# A Nanobody Against the Helical Face of a Bacterial XXXCH-Domain Protein

Aspartate 39 of the target sits on a helix where three binder side chains converge: in the starting model, Arg27 forms a salt bridge with it, and Tyr32 and Tyr113 each hydrogen-bond to it. The target is the GAK system XXXCH domain-containing protein, from Bacteria, and the binder is a nanobody. Every structure and every binding effect described here was computed, not measured.

Target sequence: MLESKKRMSQYYSDLKSALEKGKGDPETIFRDFEKASRDFLGETGKVPREVGDDFLKQVARVGAKIKAGDLAGAREEYGALKDRKKSCHNEYKD

Starting nanobody, the first reference: QVQLVESGGGLVQAGGSLTLSCVASGRNLSAYSMGWFRQAPGKEREFVAAITSVEGTTNYADSVKGRFTISRDDAKNTVYLQMNSLKPEETAVYYCAAAATYIRSATASEYDYWGQGTQVTVSS

Predicted complex (target, then binder):
Amino acid sequence: MLESKKRMSQYYSDLKSALEKGKGDPETIFRDFEKASRDFLGETGKVPREVGDDFLKQVARVGAKIKAGDLAGAREEYGALKDRKKSCHNEYKD
Amino acid sequence: QVQLVESGGGLVQAGGSLTLSCVASGRNLSAYSMGWFRQAPGKEREFVAAITSVEGTTNYADSVKGRFTISRDDAKNTVYLQMNSLKPEETAVYYCAAAATYIRSATASEYDYWGQGTQVTVSS
Repeated sequence: MLESKKRMSQYYSDLKSALEKGKGDPETIFRDFEKASRDFLGETGKVPREVGDDFLKQVARVGAKIKAGDLAGAREEYGALKDRKKSCHNEYKD
Repeated sequence: QVQLVESGGGLVQAGGSLTLSCVASGRNLSAYSMGWFRQAPGKEREFVAAITSVEGTTNYADSVKGRFTISRDDAKNTVYLQMNSLKPEETAVYYCAAAATYIRSATASEYDYWGQGTQVTVSS
């Protein structure tokens, strides 16, 4: 498993805790999550472009809400990541 | 790590045009926002242009708007800077940079990966 995938998974979990429970700084954690996500997609050849792009669009939506200080909106957008993250994972595994 | 390699620099007369290219190895650039920066001797590195991943949204320094165009061809893993109507004060080393964030940032510290640069010299 790519190190960037491991980091992405950990930061995905950390981001949930930050948005739902106030544990840590959401802006800092999101930056780490986004970097790991883009590094993973840049390193792997297994995720189709359209699947990766759709995931990254949703990541950017989460980021925009966090930057705006809209944590309720960020939680909603974070919720929409689950299926997209699963799609990327399934392509990576296969 | 990703290696970014710029090319297309050289000597050109004022009013002329050049196209810079930035090719990546080791990574697919499609996942990254890309930027061009430049640095003249004795000056700080300054922002020129940026283009986001996915949507391809651009941002330009005011000094180059209307004359420079950033573009990307993700199938060729390449980013371009078309420079028209070049001025002598645009003599500099031009750097390609990649950001692992969704930004069109003018701020160099937001970029994670950098090329070694290509020299552009605009003679009067």

Residues are numbered sequentially along each chain. Around Asp39, the target offers a charged surface: Arg31, Glu34, Lys35 and Arg38 on the same helix, then Leu41, Gly42 and Glu43 at its end. A loop through Thr44 and Val47 leads to a second helical stretch containing Arg49, Gly52, Asp53, Leu56 and Lys57. The binder's CDR1 covers the helix end and loop, CDR2 lies near the second stretch, and CDR3 runs along the first helix.

## Round 1: Positions 27, 30 and 102

The mutations were arginine 27 to tyrosine, serine 30 to glutamine and tyrosine 102 to tryptophan. In CDR1, Arg27 bridged target Asp39 and Glu43, while Ser30 rested against Arg49. In CDR3, Tyr102 made a backbone hydrogen bond to Glu34 and lay against Ala60. The trio was predicted to impair binding severely, so the reference stayed. The model gave no reliable placement from which to read new contacts. Losing the positive charge at 27 may have contributed, but the three effects cannot be separated.

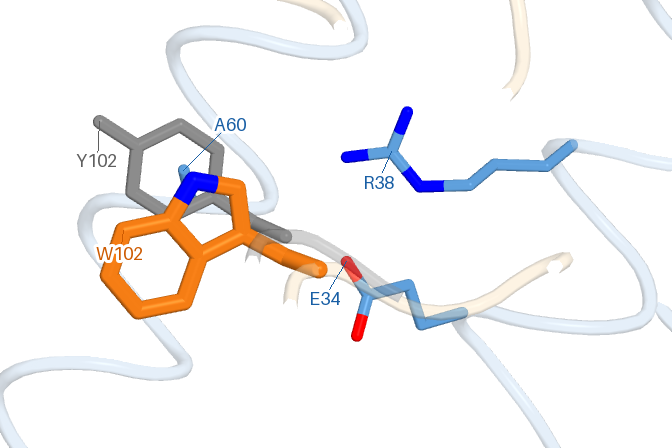
Tyrosine 102 to tryptophan, with the old side chain in gray, the new one in orange and target residues Glu34, Arg38 and Ala60 in blue. Each close-up shows one of several predicted models, with close polar atoms joined by dashes; a bond that most other predictions lack is treated as absent in the text.

## Round 2: Position 28

Asparagine 28 to arginine was the only mutation. Asn28, in CDR1, held target Gly42 through a hydrogen bond between the two backbones. Predicted binding was greatly reduced, and the reference was kept. The new complex could not be modelled with confidence. The old contact did not depend on the asparagine side chain, so it does not explain the loss.

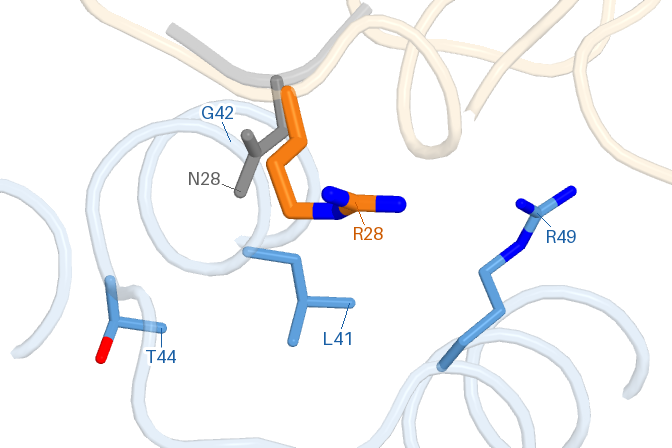
Asparagine 28 to arginine, laid onto the earlier design's pose, near target residues Leu41, Gly42, Thr44 and Arg49.

## Round 3: Positions 28, 100 and 111

Asparagine 28 to arginine was combined with alanine 100 to serine and tyrosine 111 to tryptophan, both in CDR3. Asn28 had its backbone link to Gly42, Ala100 sat against target Lys35, and Tyr111 had no steady target contact. Together the mutations were expected to reduce affinity by a large margin, leaving the reference unchanged. No dependable arrangement emerged, and the contacts do not show which change mattered.

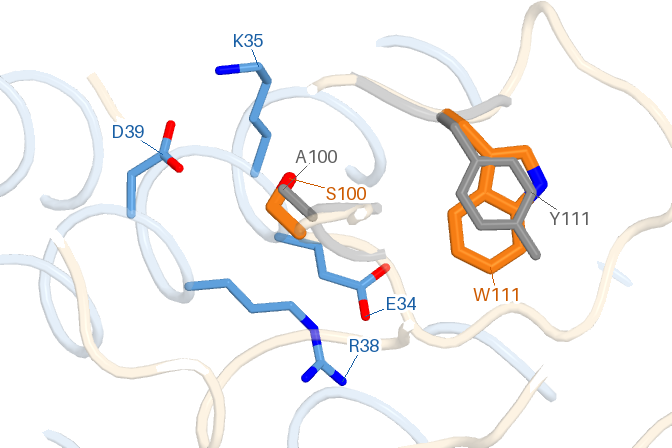
Alanine 100 to serine and tyrosine 111 to tryptophan, laid onto the earlier design's pose, near target residues Glu34, Lys35, Arg38 and Asp39.

## Round 4: Positions 27, 31 and 100

This round joined arginine 27 to lysine, alanine 31 to aspartate and alanine 100 to aspartate. Arg27 bridged Asp39 and Glu43; Ala31 made a backbone hydrogen bond to target Arg38 and nestled against Arg38 and Leu41; Ala100 touched Lys35. The combination was predicted to impair binding strongly, and it was not carried forward. Its interface could not be resolved. Lysine keeps the positive charge at 27, so simple charge loss there is not the explanation, and the culprit remains unclear.

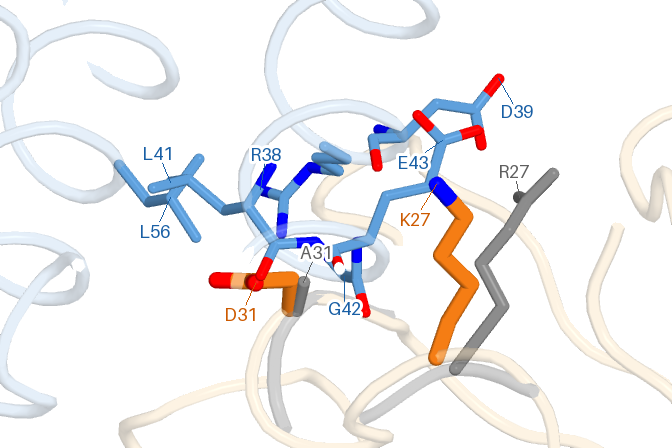
Alanine 31 to aspartate and arginine 27 to lysine, laid onto the earlier design's pose, near target residues Arg38, Asp39, Leu41 and Glu43.

## Round 5: Position 101

Threonine 101 to tyrosine was made alone. Thr101, in CDR3, had only light contact with target Arg31, Glu34 and Arg38. Predicted binding fell far below that of the reference, which therefore stood. The model settled on no trustworthy pose, and the slight contacts of the old residue do not account for so large a drop.

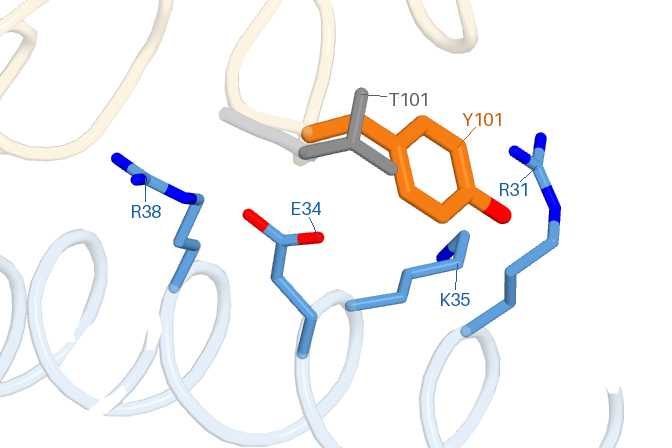
Threonine 101 to tyrosine near target residues Arg31, Glu34, Lys35 and Arg38.

## Round 6: Position 27

Here arginine 27 to isoleucine was tested by itself. Arg27 paired with Asp39 and Glu43 and also lay against Gly42 and Glu43. The mutation was expected to reduce affinity greatly, so arginine was retained. No credible set of new contacts was available. The likely reason is that isoleucine, being uncharged, cannot replace the salt bridges to two acidic residues.

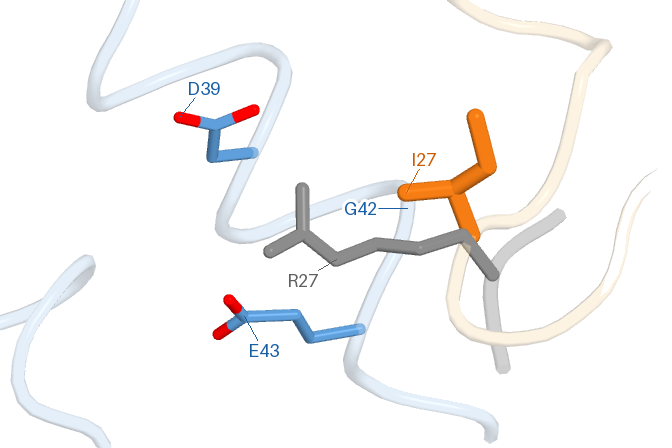
Arginine 27 to isoleucine, laid onto the earlier design's pose, near target residues Asp39, Gly42 and Glu43.

## Round 7: Positions 28 and 100

Asparagine 28 to arginine was paired with alanine 100 to proline. The original residues contributed a backbone hydrogen bond to Gly42 and a small contact with Lys35, respectively. Predicted binding was much reduced, and neither mutation was kept. The complex again lacked a reliable pose, so the contacts cannot divide the loss between the two.

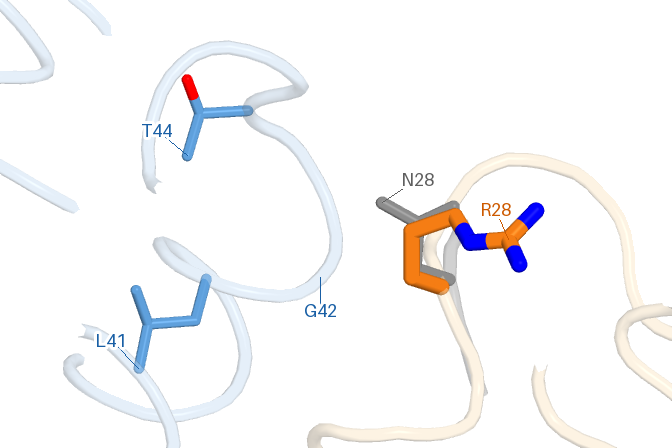
Asparagine 28 to arginine, laid onto the earlier design's pose, near target residues Leu41, Gly42 and Thr44.

## Round 8: Positions 30, 101 and 108

Serine 30 to tyrosine, threonine 101 to tyrosine and alanine 108 to glutamate were introduced together. Ser30 rested on Arg49, Thr101 made only light contact with the first helix, and Ala108, in CDR3, had no steady contact. The trio was predicted to improve binding, and all three mutations entered the new reference. Tyr30 now reached both Arg49 and Gly52, and Tyr101 lay against Arg31, Glu34 and Lys35; Glu108 still touched nothing steadily. The larger aromatic surfaces probably helped, although Tyr101 alone had failed in round 5, so the benefit appears to depend on its companions.

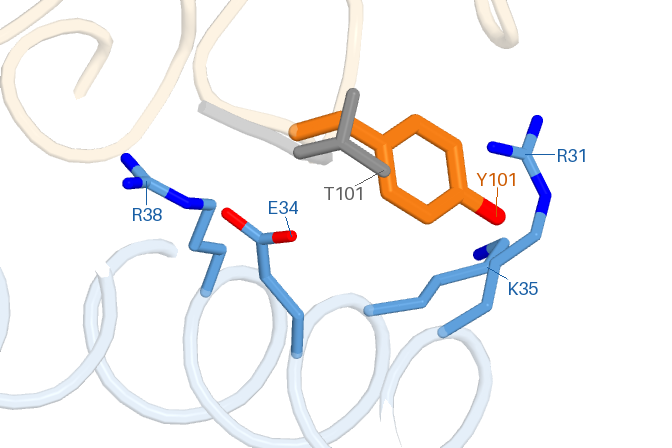
Threonine 101 to tyrosine near target residues Arg31, Glu34, Lys35 and Arg38.

## Round 9: Positions 30 and 101

Tyrosine 30 to serine and tyrosine 101 to threonine restored two original residues while leaving Glu108 in place. Tyr30 had covered Arg49 and Gly52, and Tyr101 had covered Arg31, Glu34 and Lys35. Predicted binding was reduced, though not drastically, and both tyrosines stayed in the reference. Ser30 kept only Arg49, while Thr101 lightly met Glu34 and Arg38. Lost aromatic contact is a plausible cause, shared between the positions.

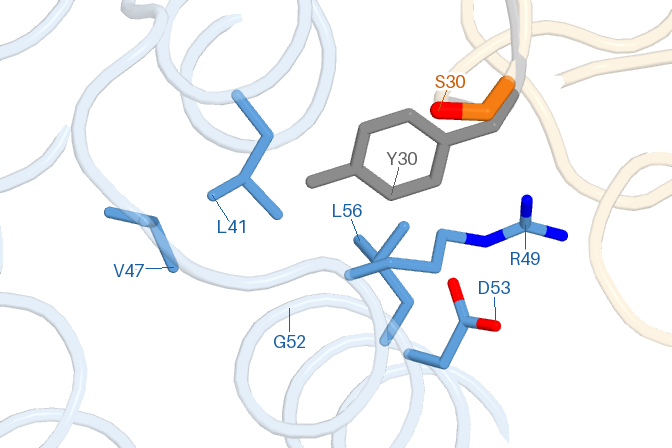
Tyrosine 30 to serine near target residues Arg49, Gly52 and Asp53.

## Round 10: Position 100

Alanine 100 to valine was the sole mutation, at the residue resting against Lys35. It was predicted to impair binding severely, and alanine was kept. Val100 still met Lys35, and the Asn28 side chain gained a hydrogen bond to the backbone of Leu41, but Tyr113 lost its hydrogen bond to Lys35. That lost polar contact may be part of the cost, though it seems small for so large an effect.

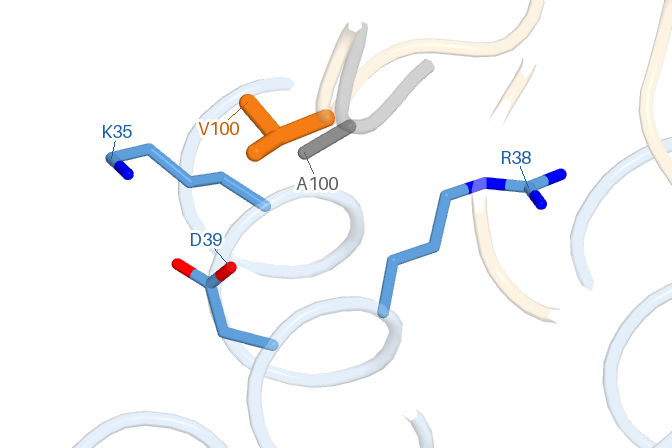
Alanine 100 to valine near target residues Lys35, Arg38 and Asp39.

## Round 11: Positions 30, 100 and 102

The mutations were tyrosine 30 to arginine, alanine 100 to tyrosine and tyrosine 102 to phenylalanine. Tyr30 covered Arg49 and Gly52, Ala100 touched Lys35, and Tyr102 made its backbone hydrogen bond to Glu34. Affinity was expected to drop sharply, and the reference did not change. The new contacts could not be determined. Placing Arg30 near the target's Arg49 may have brought like charges together, but no single mutation can be blamed.

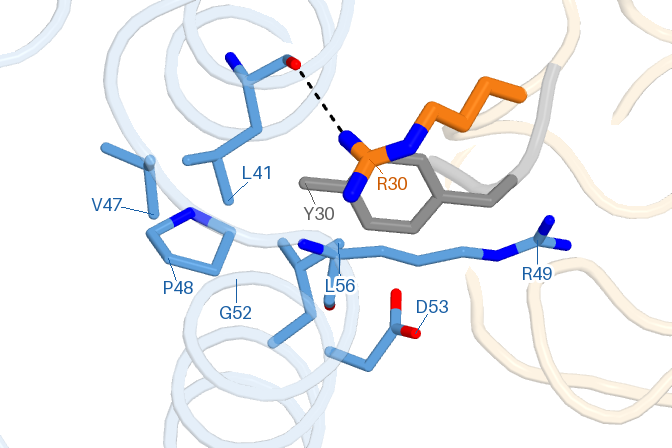
Tyrosine 30 to arginine near target residues Arg49, Gly52 and Asp53.

## Round 12: Positions 100 and 102

Alanine 100 to asparagine accompanied tyrosine 102 to histidine. The old pair supplied the Lys35 contact and the backbone hydrogen bond to Glu34. Predicted binding was reduced, less severely than with valine at 100, and the reference held. Both listed contacts survived, and Asn28 gained its side-chain hydrogen bond to the Leu41 backbone. Tyr113 again lost its bond to Lys35, a possible shared reason for the setbacks here and in round 10.

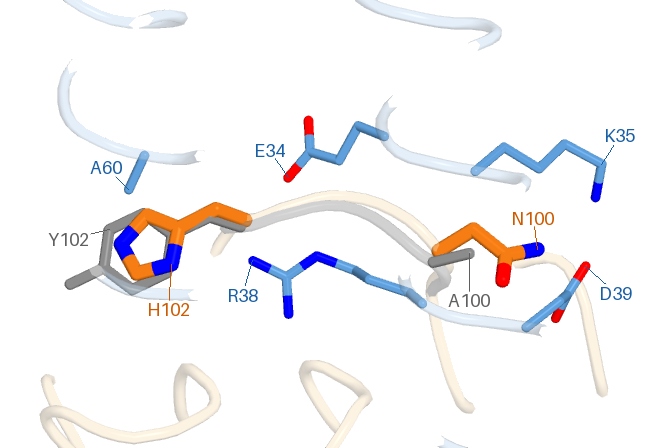
Alanine 100 to asparagine and tyrosine 102 to histidine near target residues Glu34, Lys35 and Ala60.

## Round 13: Positions 32 and 101

Tyrosine 32 to isoleucine was combined with tyrosine 101 to lysine. Tyr32, in CDR1, lay against Arg38 and Gly42 and hydrogen-bonded to Asp39; Tyr101 covered Arg31, Glu34 and Lys35. The pair was predicted to impair binding greatly and was dropped. No convincing pose resulted. Isoleucine has no polar side-chain group to replace the tyrosine's bond to Asp39, one likely contribution among two changes.

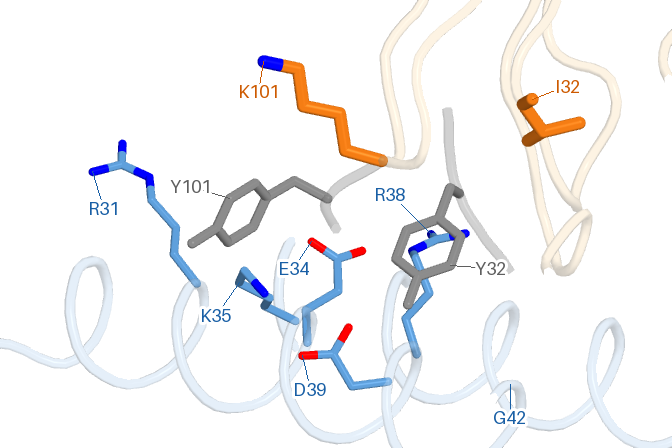
Tyrosine 101 to lysine and tyrosine 32 to isoleucine near target residues Arg31, Glu34, Lys35 and Asp39.

## Round 14: Positions 30 and 32

Tyrosine 30 to glycine and tyrosine 32 to tryptophan were made together. Tyr30 covered Arg49 and Gly52; Tyr32 met Arg38 and Gly42 and bonded to Asp39. Predicted binding was again far lower, so both tyrosines remained. The modelled interface was too uncertain to read. Glycine removes the side chain at 30 altogether, which may have hurt, but the effect of tryptophan was not isolated.

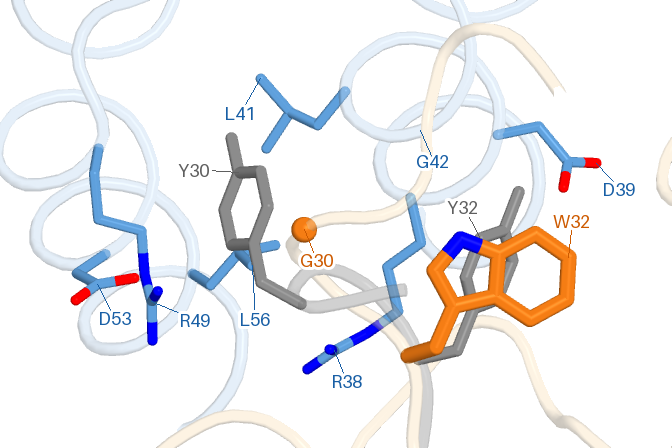
Tyrosine 30 to glycine and tyrosine 32 to tryptophan, laid onto the earlier design's pose, near target residues Arg38, Asp39, Gly42 and Arg49.

## Round 15: Position 53

Serine 53 to histidine was tested alone in CDR2, where Ser53 hydrogen-bonded to Arg38. It was expected to reduce affinity greatly, and serine was kept. His53 preserved that bond and added contact with Leu56, and Tyr30 gained contact with Asp53, while neighboring Val54 lost Leu56. These modest exchanges do not explain the size of the loss.

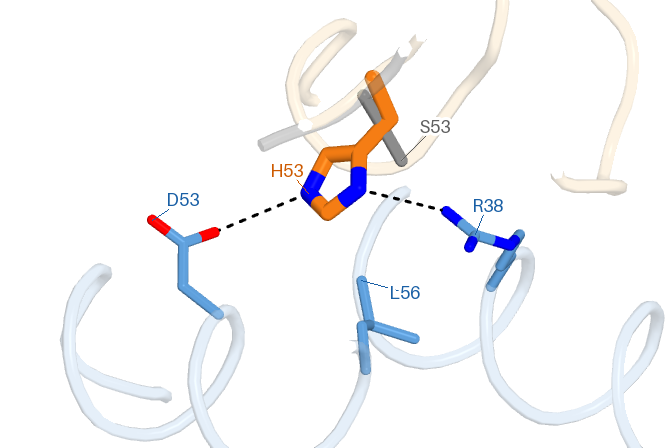
Serine 53 to histidine near target residues Arg38, Asp53 and Leu56.

## Round 16: Position 28

Asparagine 28 to arginine was made alone on the reference carrying Tyr30, Tyr101 and Glu108. Asn28 touched Gly42 and shared a backbone-to-backbone hydrogen bond with it. Predicted binding was improved, and Arg28 joined the reference. Its side chain hydrogen-bonded to the backbones of Leu41, Thr44 and Val47, while the backbone link to Gly42 persisted. Arginine's long, polar side chain plausibly suits this loop, but the failure in round 2 suggests that the gain depends on the surrounding design.

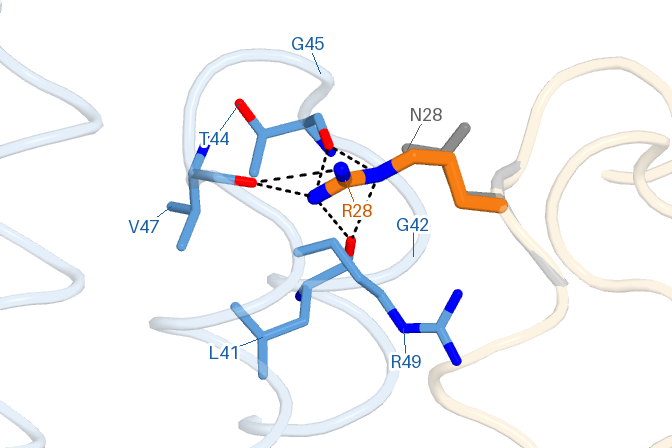
Asparagine 28 to arginine near target residues Leu41, Gly42, Thr44 and Val47.

## Round 17: Positions 100 and 104

Alanine 100 to proline was combined with arginine 104 to threonine, both in CDR3. Ala100 rested against Lys35, and Arg104 had no steady target contact. The pair was predicted to improve binding, and both mutations were carried into the reference. Pro100 kept the Lys35 contact, Thr104 made none, and Asp112 gained a salt bridge with Lys35. That added charge pairing may explain the gain, though neither mutation was tested alone.

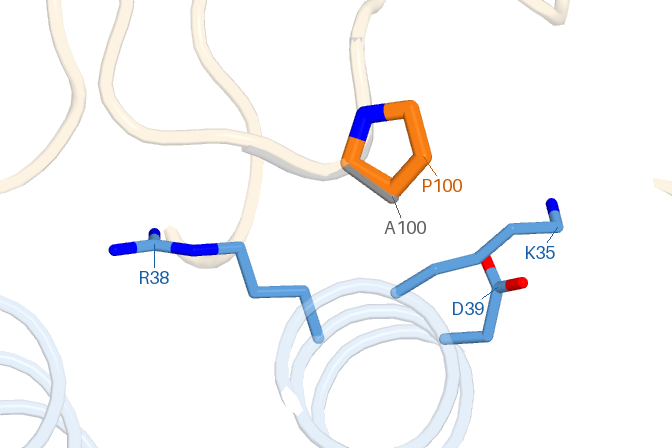
Alanine 100 to proline near target residues Lys35, Arg38 and Asp39.

## The final design

The round 17 design was the overall best, with predicted binding far better than the starting nanobody's. It carries Arg28, Tyr30, Pro100, Tyr101, Thr104 and Glu108.

Final sequence: QVQLVESGGGLVQAGGSLTLSCVASGRRLYAYSMGWFRQAPGKEREFVAAITSVEGTTNYADSVKGRFTISRDDAKNTVYLQMNSLKPEETAVYYCAAAPYYITSATESEYDYWGQGTQVTVSS

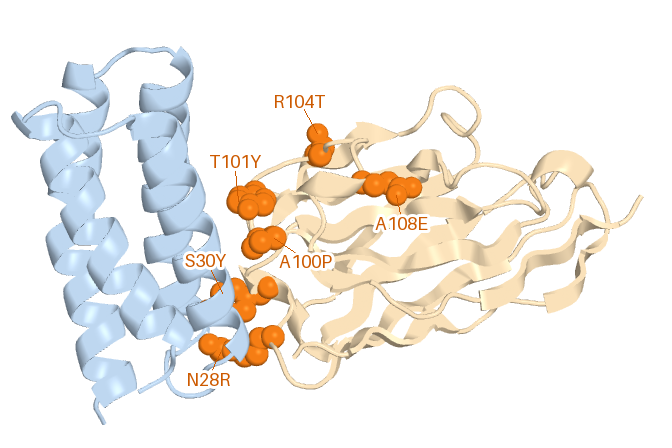
The whole final complex, with the target in pale blue, the binder in pale orange and the side chains that differ from the start shown as orange spheres.

## What this target wants from a binder

The predictions favor a binder that answers the target's charges and fills the space between them. At binder position 27, arginine suits Asp39 and Glu43: isoleucine alone was costly, and tyrosine and lysine failed only in company. Position 28 favors arginine, which reaches the loop backbone, but only in the later design context.

Tyrosines at 30 and 101 offer broad contact with Arg49 and Gly52 and with Arg31, Glu34 and Lys35. Their benefit was seen jointly, alongside Glu108, and Tyr101 alone did poorly at the start. Tyr32 is best kept for Arg38 and Asp39, although its replacements were never tested singly. Ser53 should also stay, since histidine was predicted to be harmful even with its bond to Arg38 intact.

Against Lys35, position 100 is sensitive to shape. Valine alone was poorly tolerated, whereas proline succeeded alongside Thr104 after failing in an earlier context. The final model also favors acidic residues near the target's basic ones: Asp74 with Arg49, Glu110 with Arg31, and Asp112 with Lys35. Tyr113, bonded to Lys35 and Asp39, merits protection. What to avoid, then, is losing the charge at 27, adding bulk at 53 or a valine at 100, and assuming that a mutation that fails in one design must fail in the next.